User: A tryptophan borders a phenylalanine-rich patch on my target, an IS6 family transposase. How does this minibinder meet it?

Target: PFFKQKANKFKASLNLQSDDWHADETVVFINGERYYLWLAIDSETRFILAFHLTKSRSSDSAYILINEAKTCGEPTYFITDRLPSYNEAAATVLPNTEHLPVAPMSSDVNNNLIESFNKTFKAWYKAKKGFNSFEKANNLIYLFIFHYNFIRSHGSLNNCTPAEVAGFASDSFAKNSWFSAA

Starting binder: SPLTRTELIRLFASRLVENVFSSGSDSPSSSEKRRRLREVLDEFLEEYGLDDDSDPELIETFREFVRAMVDF

Backbone model:
Amino acid sequence: PFFKQKANKFKASLNLQSDDWHADETVVFINGERYYLWLAIDSETRFILAFHLTKSRSSDSAYILINEAKTCGEPTYFITDRLPSYNEAAATVLPNTEHLPVAPMSSDVNNNLIESFNKTFKAWYKAKKGFNSFEKANNLIYLFIFHYNFIRSHGSLNNCTPAEVAGFASDSFAKNSWFSAA
Amino acid sequence: SPLTRTELIRLFASRLVENVFSSGSDSPSSSEKRRRLREVLDEFLEEYGLDDDSDPELIETFREFVRAMVDF
């Protein structure tokens, strides 16, 4: 909570003014049991706003995800699949946002962004051969997303990181300040 | 108040990422990255007074983080 509180305060200072957020959930296995990795992503910058690892596809899980993502700003549009769990959570947490439940993945720009993250994550996840405990999975996914946001360069972002495109300063002082807030 | 296990894990994660950014090299080899990050681990353990006797599960988590960061 101490580190997360400081990180959330610094994420809020990013002041993301993006129009569109996507949320999606993907399956991961931990000791052979099915879990869902929930993700919220800013479509314009590819910045991963939040993640939540759980066995549930309930509205409580969607609520937790959206509350965490809201610490980074507030979108005009919130784009999800038609899983009913998003409906109540979006209406409660993002009352000024238009929730757009859409048909399963289409060939649009946002589809390509989600696909890119999933491709990168699943390549690492498969080479690792999954996870052997919930705690380790949660910790390693956190590390992966931190690296994805702040270190990994993306060709589609002109070799910038998601944090750089989102307006987070790229010099080491600003990056160290985000980590030091912990 | 003392740092929780989760807080220590996240502080170590940020310490690792910071050291990748503060490298003088644009593209260190996997061997050099591994060496640097193991040094970061040793320094972190000393800084926070941690060792295998006090919390072996936590130290194993840190070692796993070093391995993962080298692979990234």

Advisor: That tryptophan, W124, touches binder F72. The binder's first and third helices lie against a largely hydrophobic target surface that includes Y142, L143 and F146. All structures and binding effects here are computed predictions, not measurements. Each mutant is compared with the baseline, the best design so far.

User: What do R5L, I9K and F65R do together?

Advisor: In binder helix 1, R5 grazes target E135 and I9 touches N139. F65, in helix 3, rests on target N139, L140 and L143. The mutant scores far below the baseline, with no reliable pose. Placing charges against these leucines is probably costly.

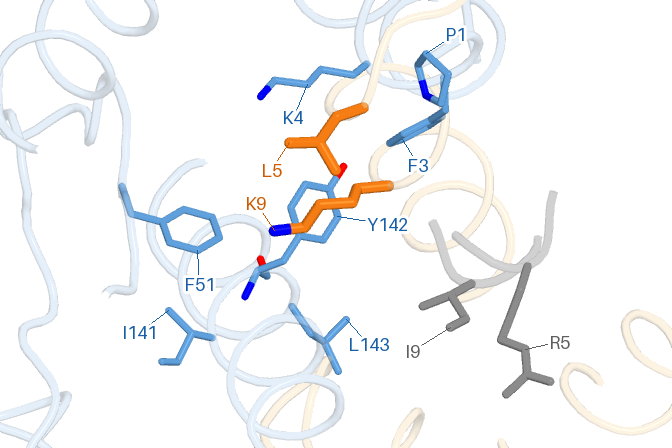
I9K and R5L on the earlier pose near target Y142 and L143, with old side chains gray, new ones orange and target residues blue. In every panel, a dashed line is a polar contact in that particular model; the discussion ignores those that don't recur across predictions.

User: And V20A, F65D and F72Q?

Advisor: Besides replacing F65, these alter helix 1's V20, which touches target I151, and the terminal F72, against target W124, L143, F144 and H147. This scores far below the baseline. No dependable pose emerges, plausibly because so much nonpolar surface is removed.

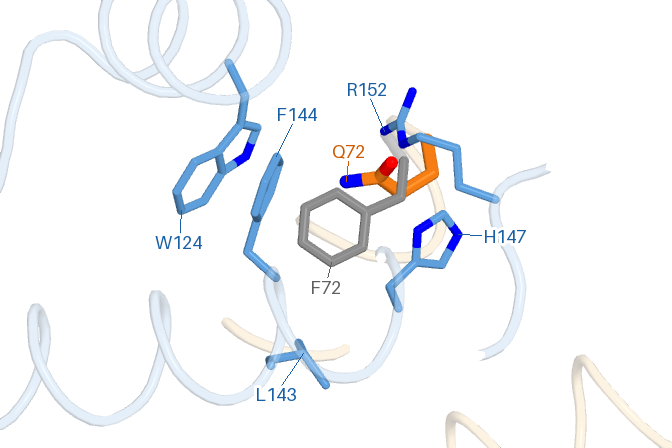
F72Q on the earlier pose, beside target W124, F144 and H147.

User: What about R10M, E64P and F72T?

Advisor: Binder R10 lies against target F3 and Y142, E64 forms a salt bridge with target K128, and F72 covers the tryptophan patch. The combination scores below the baseline. Its placement is uncertain, but proline removes a charge and may distort helix 3.

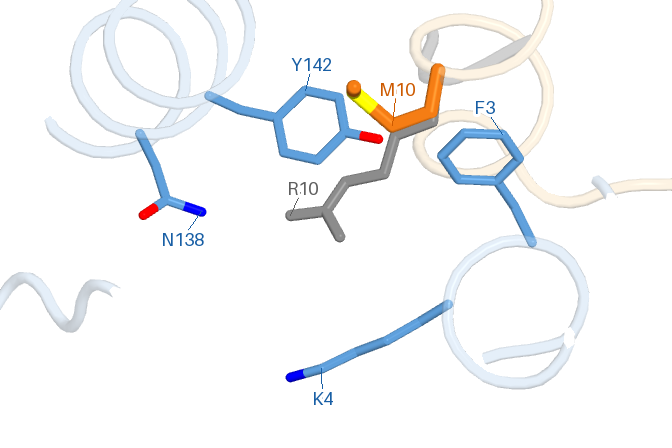
R10M on the earlier pose, near target F3 and Y142.

User: A13F, V17L and F65H?

Advisor: In helix 1, A13 brushes target Y142 and L143, and V17 meets F146 and I151; binder F65 sits on the target leucines. The result scores below the baseline, without a trustworthy pose. Crowding at position 13 or polarity at 65 could be responsible.

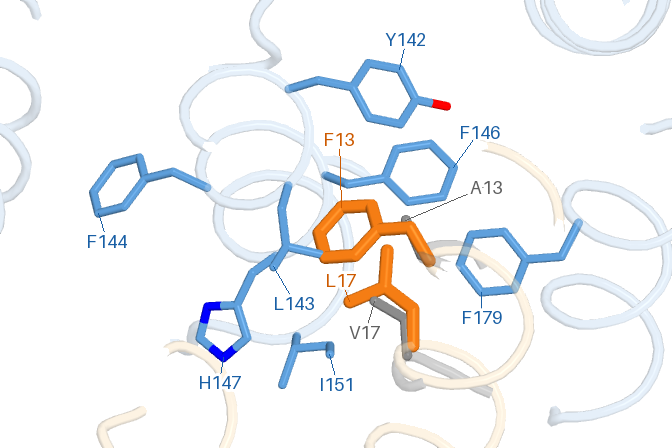
V17L and A13F on the earlier pose, near target Y142, F146 and I151.

User: How do I9V, V20I and A68M fare?

Advisor: Binder I9 touches target N139, V20 touches I151, and helix 3's A68 hardly reaches target L140 and L143. This mutant scores far above the baseline and replaces it. In a shifted pose, V9 meets target N139, Y142 and L143, I20 keeps I151, and M68 reaches W124 and F144. Flexible methionine may fill space between those rings, though no mutation is tested alone.

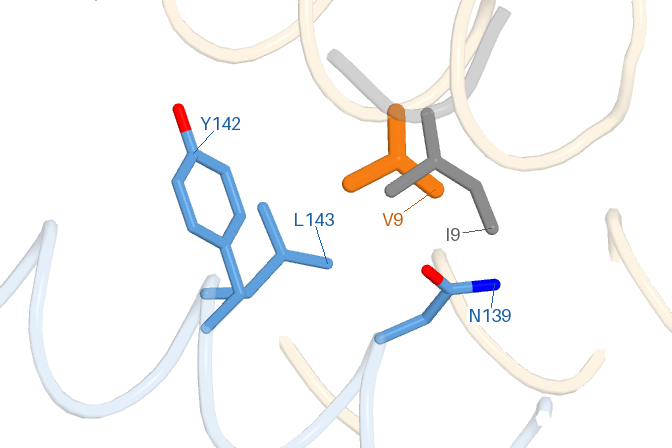
I9V, with the old binder laid onto the new pose, beside target N139, Y142 and L143.

User: What happens with R5N and F21L?

Advisor: Binder R5 now forms a salt bridge with target E135, while F21, in helix 1, contacts target F150, T161, S170 and F173. The pair scores above the baseline and is carried forward. N5 only grazes the target and L21 has no stable contact, so their contacts don't explain the gain. Repositioning might: binder T6 gains a hydrogen bond to target N139, and M69 reaches I151.

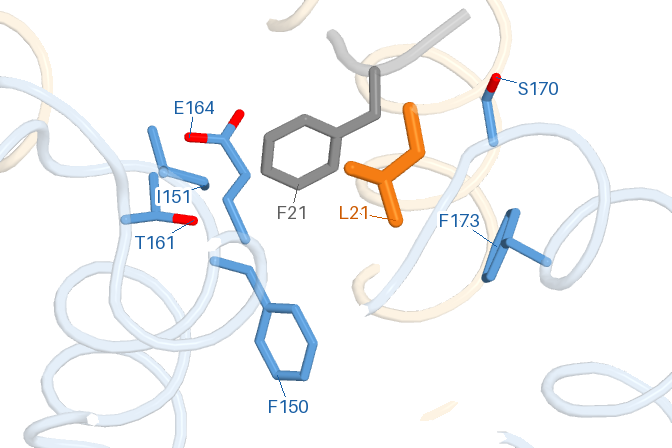
F21L near target F150, T161, S170 and F173.

User: R10K with V17L?

Advisor: Here binder R10 skims target A182, and V17 rests on F146 and F150. The mutant scores about level with the baseline, which stays. K10 meets target Y142, and L17 adds F173 and F179, so extra contacts need not mean a better design.

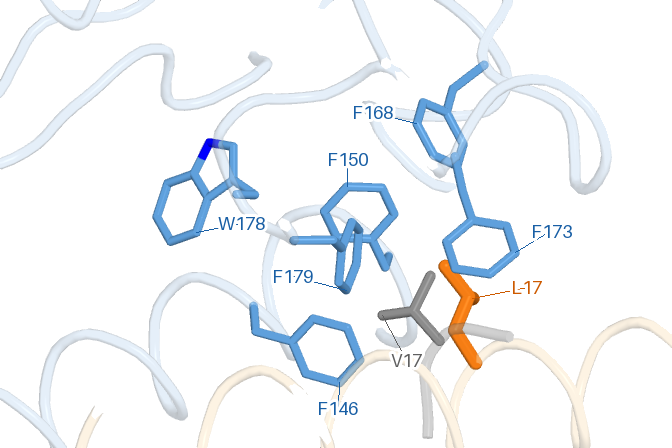
V17L among target F146, F150, F173 and F179.

User: And V17L with E39A and F72S?

Advisor: Binder V17 has those same partners, E39 in helix 2 has no lasting contact, and F72 touches target T120 and F144. Scoring above the baseline, this becomes the new one. The pose shifts: L17 nestles against target F146, F150 and F168, while S72 hydrogen-bonds to H147 and touches F179. A39 stays off the interface. Leucine's reach and serine's hydroxyl may both help, but their contributions can't be separated.

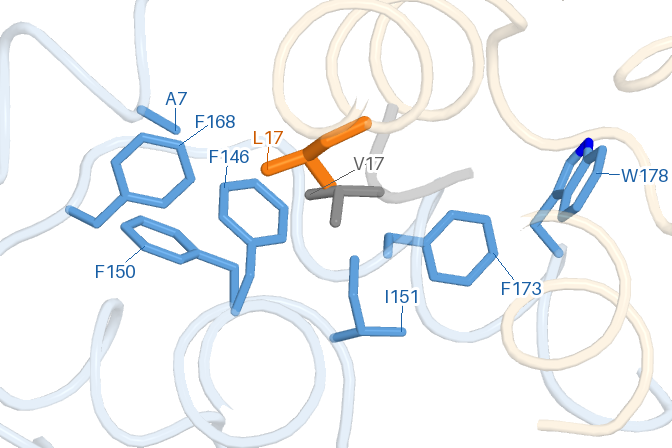
V17L among target F146, F150 and F168.

User: What about V9T and E60I?

Advisor: Binder V9 sits against target N139, Y142 and L143; E60, in helix 3, brushes target K136. This scores far below the baseline. T9 keeps valine's partners and I60 makes no stable contact, but binder R10 and L11 lose target F2. Threonine resembles valine in shape, so burying its hydroxyl may be part of the cost.

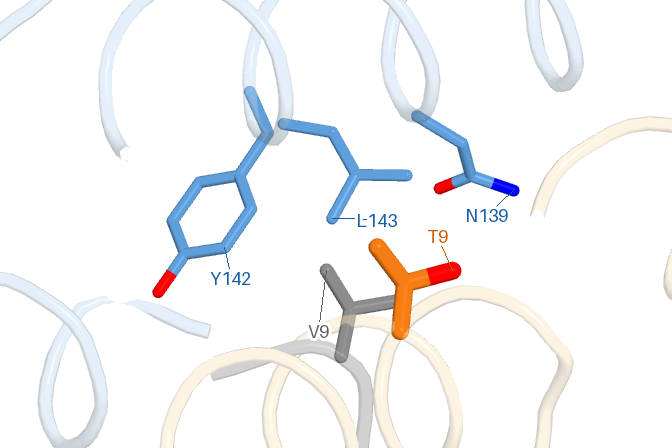
V9T beside target N139, Y142 and L143.

User: L17V, L21F and M68A?

Advisor: These restore starting residues. Binder L17 contacts target F146, F150 and F168; L21 now touches F168 and S170; M68 meets W124, F144 and H147. The reversion scores far below the baseline. V17 meets target F146 and F179, F21 moves to F150 and I151, and A68 retains only W124. The shorter side chains at 17 and 68 probably cover the aromatic surface less well.

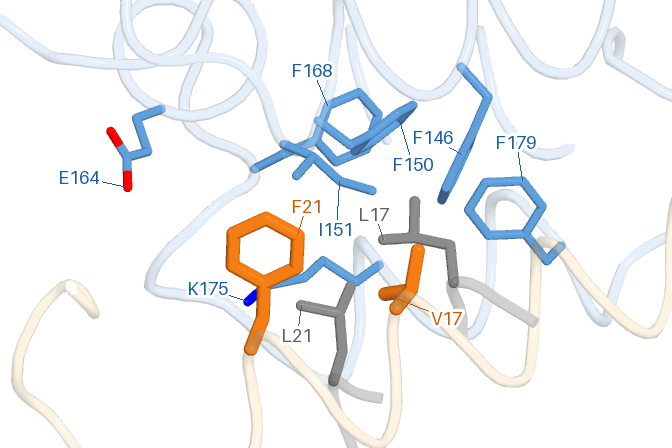
L17V and L21F near target F146, F150, I151 and F168.

User: How about A13L, S25T and E57K?

Advisor: Binder A13 lies against target F146, loop residue S25 touches target F173, and E57 in helix 3 grazes N132 and S133. Together they score far below the baseline, and the binder cannot be placed reliably. Position 13 may lack room for leucine.

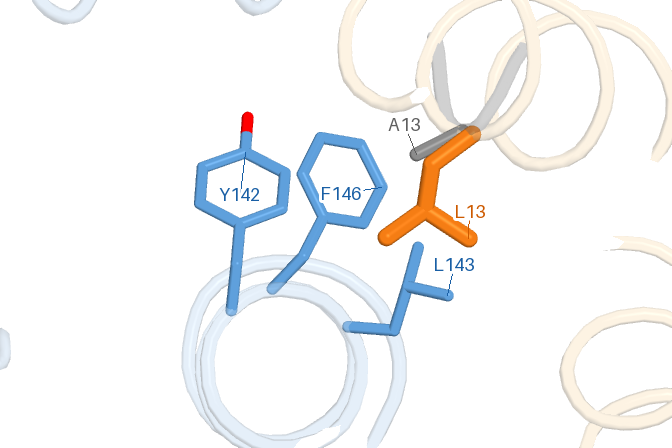
A13L on the earlier pose, beside target Y142, L143 and F146.

User: A13N, L17K and L21W?

Advisor: Binder A13, L17 and L21 form a stripe along helix 1, facing target F146, F150 and F168. This mutant scores far below the baseline and has no credible pose. Burying an amide and a charge is probably unfavorable, and tryptophan may be too bulky.

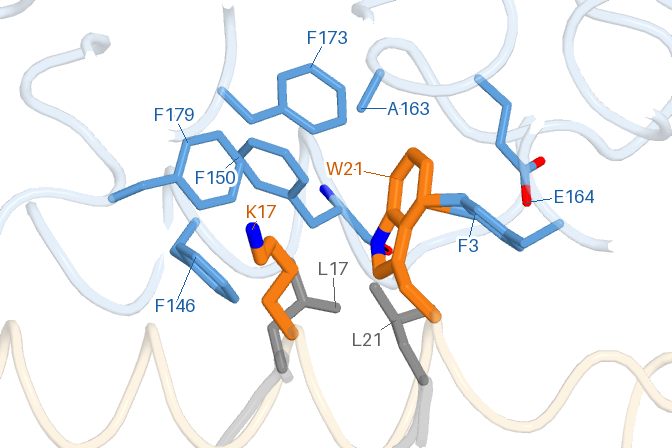
L21W and L17K near target F146, F150 and F173.

User: What do E64R and F65M do?

Advisor: Binder E64 forms salt bridges with target K128 and K136 and touches L140; F65 rests on target L143 and F146. The pair scores far below the baseline, leaving the pose unresolved. Arginine would likely repel those lysines, while methionine gives up a flat packing face.

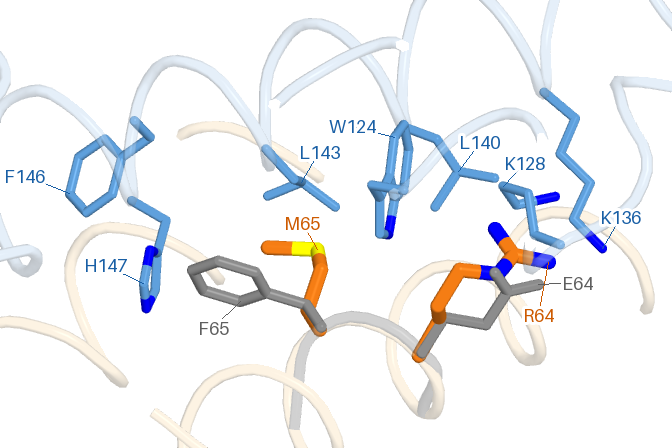
F65M and E64R on the earlier pose, near target K128, K136, L143 and F146.

User: E7A and E57Q?

Advisor: Both are peripheral: binder E7, in helix 1, skims target F2, and E57 skims N132 and S133. The mutant scores below the baseline. The new alanine has no stable contact, Q57 grazes target S133, and contacts with target F2 and Q5 disappear as the pose shifts. Losing negative charge might matter near this lysine-bearing site, but the cause is unclear.

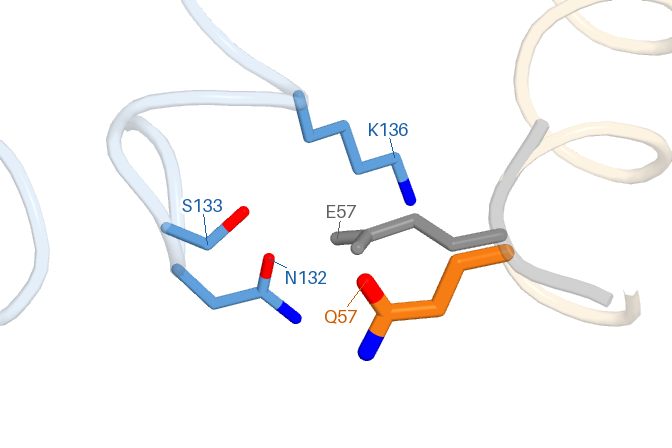
E57Q near target N132, S133 and K136.

User: L3V and K33Q?

Advisor: Binder L3, in the opening loop, has no lasting contact. K33, in helix 2, lies against target W178 and hydrogen-bonds to its backbone. This scores far below the baseline. Neither new residue holds a target contact, and the pose shifts. Losing the lysine's hold on W178 seems the likelier cause.

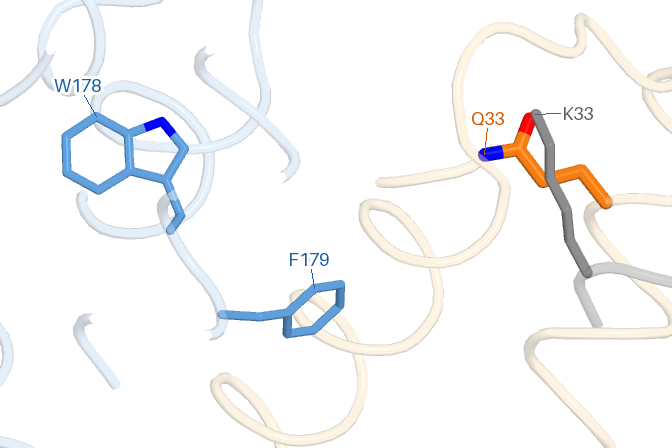
K33Q beside target W178 and F179.

User: V9A, L17I and L21V?

Advisor: Binder V9 meets target N139, Y142 and L143, while L17 and L21 together cover F146, F150, F168 and S170. The mutant scores far below the baseline, with no dependable pose. All the replacements are nonpolar, which suggests that size and branching matter too.

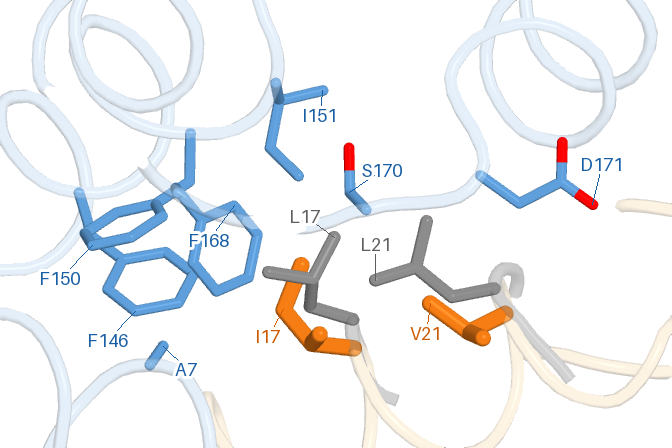
L17I and L21V on the earlier pose, near target F146, F150 and F168.

User: Which design is best overall, and what does this target want?

Advisor: The best carries R5N, I9V, V17L, V20I, F21L, E39A, A68M and F72S. It scores far above the start, with a confidently predicted interface.

Final binder: SPLTNTELVRLFASRLLENILSSGSDSPSSSEKRRRLRAVLDEFLEEYGLDDDSDPELIETFREFVRMMVDS

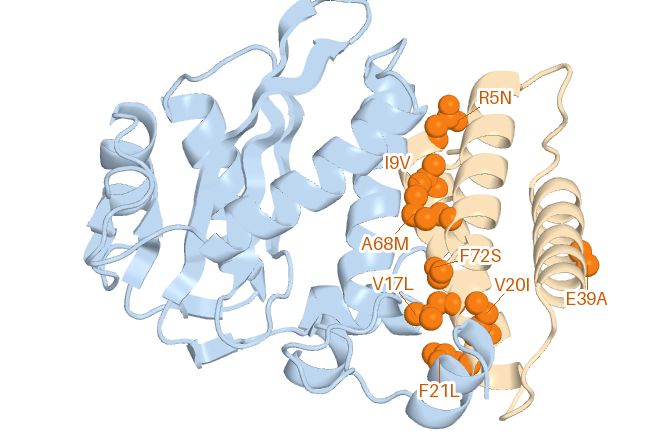
The final complex, with the target pale blue, the binder pale orange and side chains that differ from the start as orange spheres.

The predictions favor a fitted nonpolar stripe on binder helix 1: valine at 9 against target Y142 and L143, a small alanine at 13 against F146, leucines at 17 and 21 around F168, and isoleucine at 20 against W178 and F179.

On helix 3, they favor glutamate at 64 for target K128 and K136, phenylalanine at 65 for L143 and F146, and methionine at 68 for W124, F144 and H147. Around this core, binder N5, K33 and S72 supply hydrogen bonds to target E135, the W178 backbone and H147, respectively.

Because the mutations come in groups, each preference is an inference. The predictions argue against polar or charged residues at binder positions 9, 17 and 65, bulk at 13, proline or positive charge at 64, losing the lysine at 33, and shortening the side chains that reach the target's aromatic rings from 17 and 68.